# A nanobody against bacterial ribosomal RNA small subunit methyltransferase G

The nanobody covered a largely nonpolar surface of this methyltransferase, formed mainly by loops and adjoining helices and flanked by charged side chains. All structures and binding outcomes here were computed, and none was tested experimentally.

Target: MFHVEHSGGTAMVRPAGAGGPSPDLLREVLAEAGIEVFADVAERLAVHANEMLRWNRSIRLTAIADPVAVATKHVADSLLLLRFAPFPGRLLDFGSGAGYPGIPLALYLPGTRVTLLEASVKKCAFLSRVRGMLELSNVEVVQGRLDQRGNPALKTYDHIVTRATASPAEVIPLLSPYLSDGGRFLFMMGPGAREAVPESFPGAMVRRERFRLPRGMGEREILEVEYPGL

Starting nanobody: QVQLQESGGGLVQAGGSLRLSCAASGTIVSKNEIGWYRQAPGKEREFVATIYSTGSTNYADSVKGRFTISRDNAKNTVYLQMNSLKPEDTAVYYCAVLQYGYTIRHYWGQGTQVTVSS

Numbering is sequential along each chain, with no antibody scheme applied. Initially, the binder's CDR3 lay against target residues G34–F38, L82–A85 and Y108. Its CDR2 and framework covered target P86, P88, P110, G111 and R113.

## Y100F and R105K

With Y100F and R105K in CDR3, the predicted affinity for the target rose. Binder F100 packed against target A85 as the tyrosine had, and binder K105 kept the salt bridge to target E36. Shedding a hydroxyl may have suited the nonpolar patch, but the unchanged contacts did not explain the gain. This variant became the parent sequence.

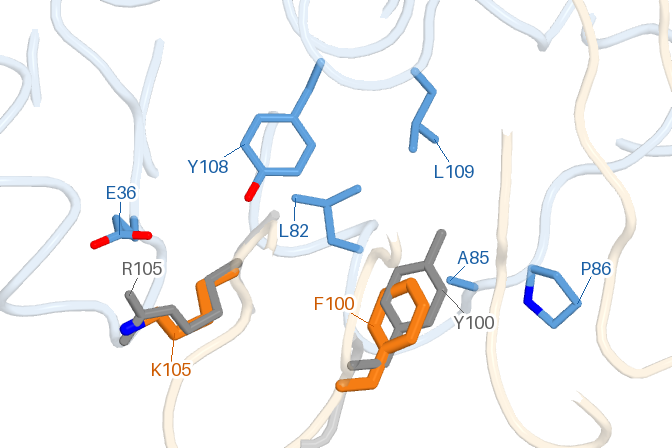
Y100F and R105K near target E36, A85 and P86, with old side chains gray, new ones orange and target residues blue. Only one of the repeated predictions is pictured each time, with dashes for its possible hydrogen bonds; the text follows the consensus of the predictions, so the two can differ.

## K31R and H106I

The K31R and H106I variant was predicted to be far less able to bind, and had no reliable pose. Binder K31 in CDR1 had made no steady contact, whereas H106 in CDR3 had packed against target Y108. Branched isoleucine may have been a poor replacement for that flat ring.

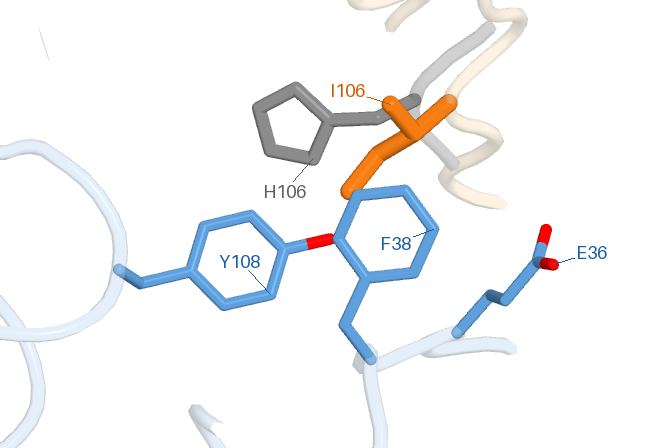
H106I beside target E36, F38 and Y108.

## Y52F and H106F

Relative to the parent sequence, Y52F and H106F sharply lowered predicted affinity. Binder F52 in CDR2 kept target F87 and P88 but lost P86, while F106 still met target Y108. Binder I104 even gained a backbone hydrogen bond to that tyrosine. These modest changes left the size of the loss unexplained.

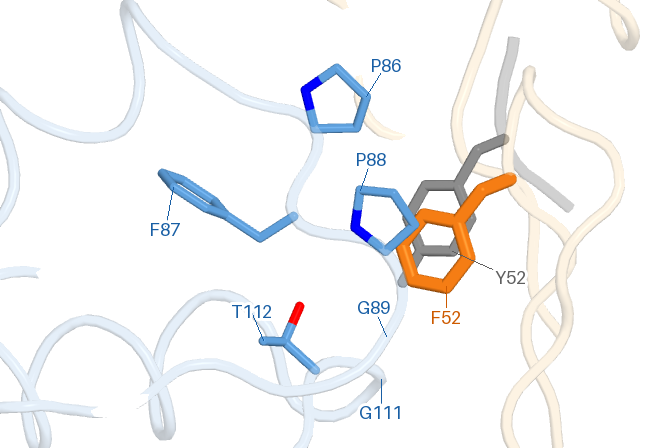
Y52F beside target P86, F87 and P88.

## S56I and N58W

With S56I and N58W in CDR2, modeled affinity fell steeply, and no placement was trustworthy. Binder S56 had rested on target P88, and N58 had hydrogen-bonded to the backbone of target G111. Two bulkier side chains may have crowded these loops.

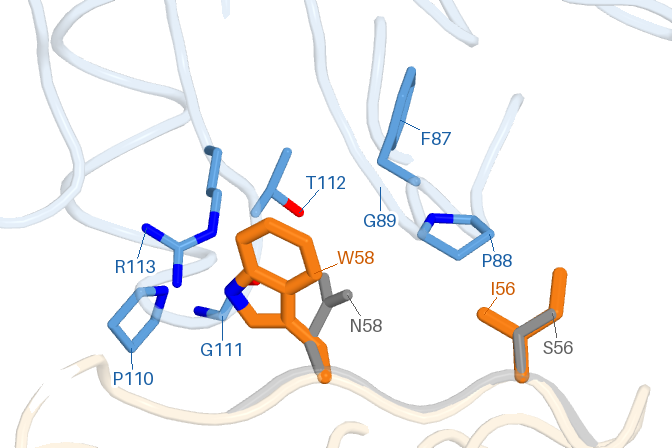
S56I and N58W, laid onto the parent's pose, near target P88, G111 and R113.

## Y59E and I104S

The Y59E and I104S variant was expected to bind much more weakly. In CDR2, binder position 59 lost its backbone hydrogen bond to target R113. In CDR3, S104 kept the backbone bonds to target G34 and E36 but gave up isoleucine's packing against I35, L82, R83 and Y108. The pose shifted, and emptying that largely hydrophobic niche plausibly contributed to the loss.

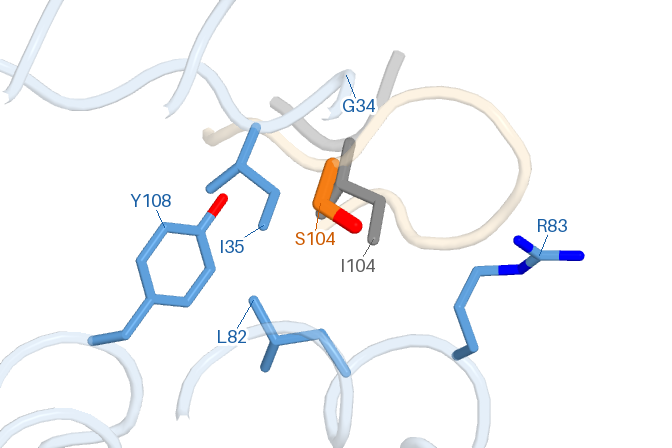
I104S among target G34, I35, L82, R83 and Y108.

## T103Q and K105H

Against the parent sequence, T103Q and K105H in CDR3 greatly reduced computed affinity. Binder position 103 only grazed target G34 in either form. Binder H105 still touched target E36 but made no salt bridge, as expected of a shorter, mostly neutral side chain. The nanobody also shifted, pulling its framework F47 off target P110 and G111.

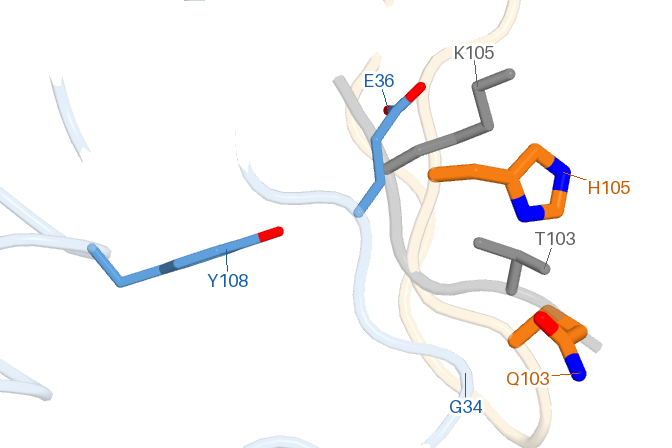
T103Q and K105H near target G34, E36 and Y108.

## N58R and Y59F

With N58R and Y59F, predicted affinity dropped sharply, leaving no dependable pose. Phenylalanine could in principle have kept binder Y59's backbone bond to target R113. Arginine at binder position 58 seemed the likelier problem, bringing bulk and positive charge close to that same target arginine.

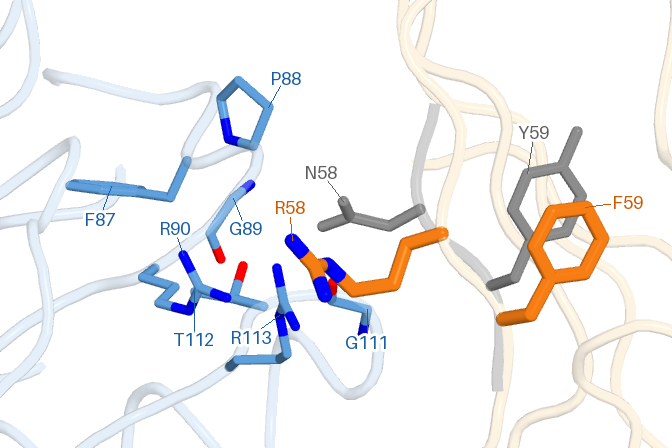
N58R and Y59F near target G111, T112 and R113.

## E33I, S56L, N58H and H106F

The variant combining E33I, S56L, N58H and H106F was modeled as a much poorer binder, and it docked differently. Binder position 33 in CDR1 went from brushing target L109 to packing on F38 and Y108. Binder position 56 moved from target P88 to P110, 58 from G111 to D40, and 106 from Y108 to E36–F38. The new contacts apparently did not make up for the old arrangement.

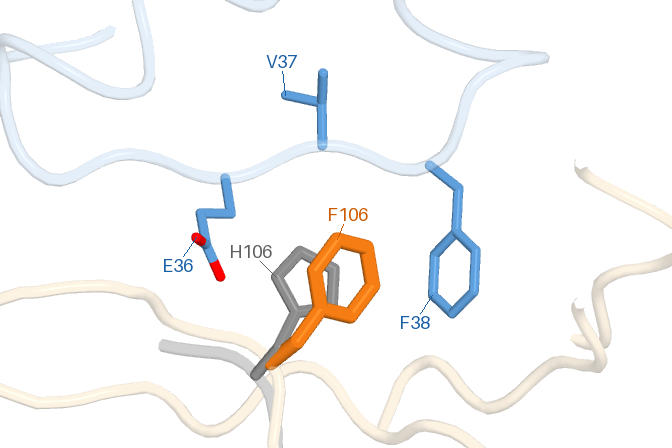
H106F beside target E36, V37 and F38, with the old binder laid onto the variant's pose.

## E33S and T103Q

Compared with the parent sequence, E33S and T103Q lowered predicted affinity severely and gave no credible pose. Binder E33 and T103 had only skimmed target L109 and G34, respectively, so lost contacts offered little explanation. Either residue may have helped shape the binding loops.

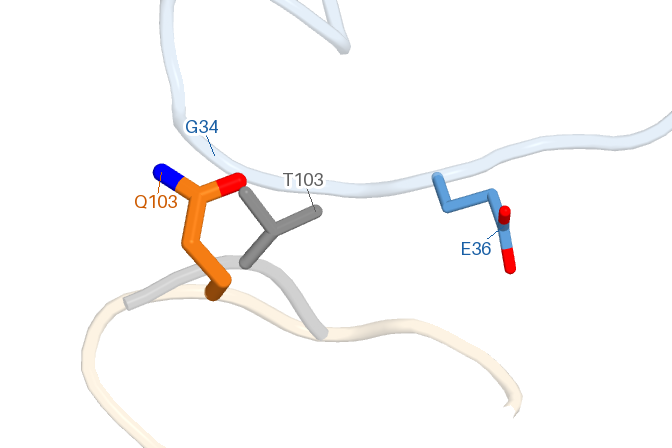
T103Q near target G34 and E36.

## K31R, Y52F, N58D and Y102S

With K31R, Y52F, N58D and Y102S, computed affinity rose. Binder D58 traded the hydrogen bond to target G111 for a salt bridge to R113, while still packing on the glycine. A small acid plausibly suited a site where larger residues had accompanied losses, though its contribution was not isolated.

Binder S102 in CDR3 kept its backbone bond to target R83, F52 again lost target P86, and R31 made no steady contact. K31R and Y52F were thus tolerated here, casting suspicion on their earlier partners at position 106. All four substitutions entered the parent sequence.

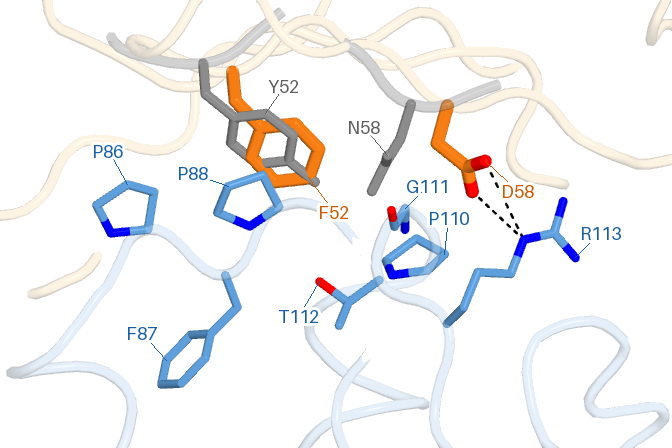
Y52F and N58D near target F87, P88, G111 and R113.

## V29S and T54D

The V29S and T54D variant was predicted to be better able to bind. Binder position 29 in CDR1 still made no steady contact, while D54 in CDR2 packed on target P88, which threonine had scarcely reached. Binder R31 now hydrogen-bonded to the backbone of target R83 and A85, and F52 regained target P86. The benefit may therefore have been indirect, through better-seated loops. Both substitutions were carried forward.

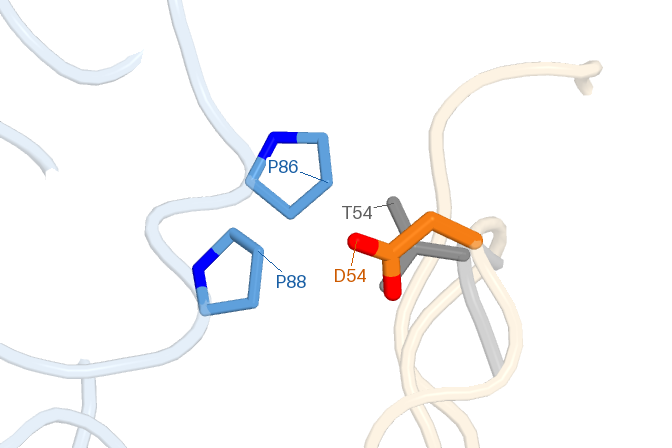
T54D beside target P86 and P88.

## E33R and L98F

Measured against this parent sequence, E33R and L98F greatly lowered predicted affinity, and the pose became uncertain. Binder E33 had lightly touched target P86 and L109, and L98 in CDR3 had packed against target Y108. Charge reversal or added bulk could have disturbed this central region.

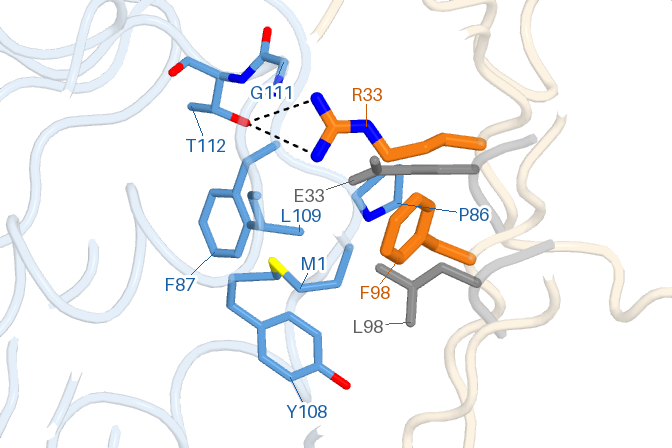
E33R and L98F near target P86, Y108 and L109.

## F52V and I104L

With F52V and I104L, expected affinity fell heavily, and no convincing pose emerged. Valine probably could not span target P86–P88 as binder F52 had. Leucine preserved hydrophobicity at binder position 104, but its different branching may have fitted poorly among target I35, L82 and Y108.

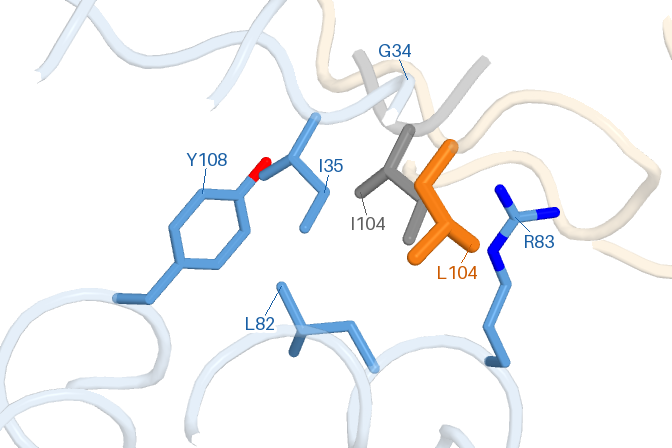
I104L among target I35, L82, R83 and Y108.

## D54P and F100S

The D54P and F100S variant was predicted to bind less well. Binder P54 lost target P88, and S100 merely grazed target L82, whereas phenylalanine had covered A85, P86 and L109. The pose shifted and binder R31 lost both hydrogen bonds, suggesting that the ring, D54 or both had steadied this region.

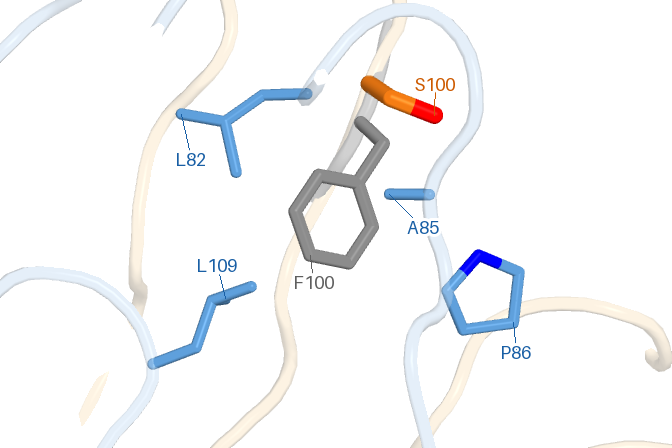
F100S near target L82, A85, P86 and L109.

## What the target wants from a binder

The best design carried V29S, K31R, Y52F, T54D, N58D, Y100F, Y102S and R105K. Its interface was modeled with confidence, and it was predicted to bind far better than the starting nanobody.

Final nanobody: QVQLQESGGGLVQAGGSLRLSCAASGTISSRNEIGWYRQAPGKEREFVATIFSDGSTDYADSVKGRFTISRDNAKNTVYLQMNSLKPEDTAVYYCAVLQFGSTIKHYWGQGTQVTVSS

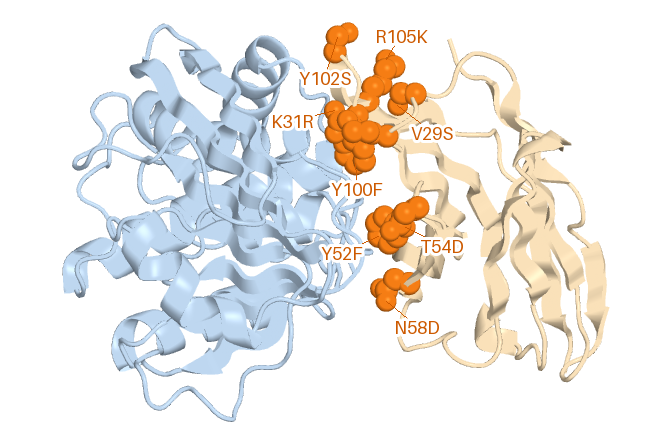
The final complex, with the target pale blue, the binder pale orange and side chains that differ from the start as orange spheres.

The predictions favored a nonpolar center: binder I104 among target I35, L82 and Y108, binder L98 and H106 against Y108, and aromatic rings at binder positions 52 and 100 over target A85–P88. Binder Y37 and F47 covered target P110, while the CDR3 backbone bonded to target G34, E36 and R83.

Around that center, they favored complementary polar groups: a cation at binder position 105 for target E36, binder D58 and D61 for target R113, and binder R31 for the backbone of target R83 and A85.

Although substitutions were never tried singly, the predictions argued against bulk at binder positions 56 and 58, small side chains at 52, 100 and 104, and replacing E33, Y59, T103 or H106. At position 104, even leucine was best avoided.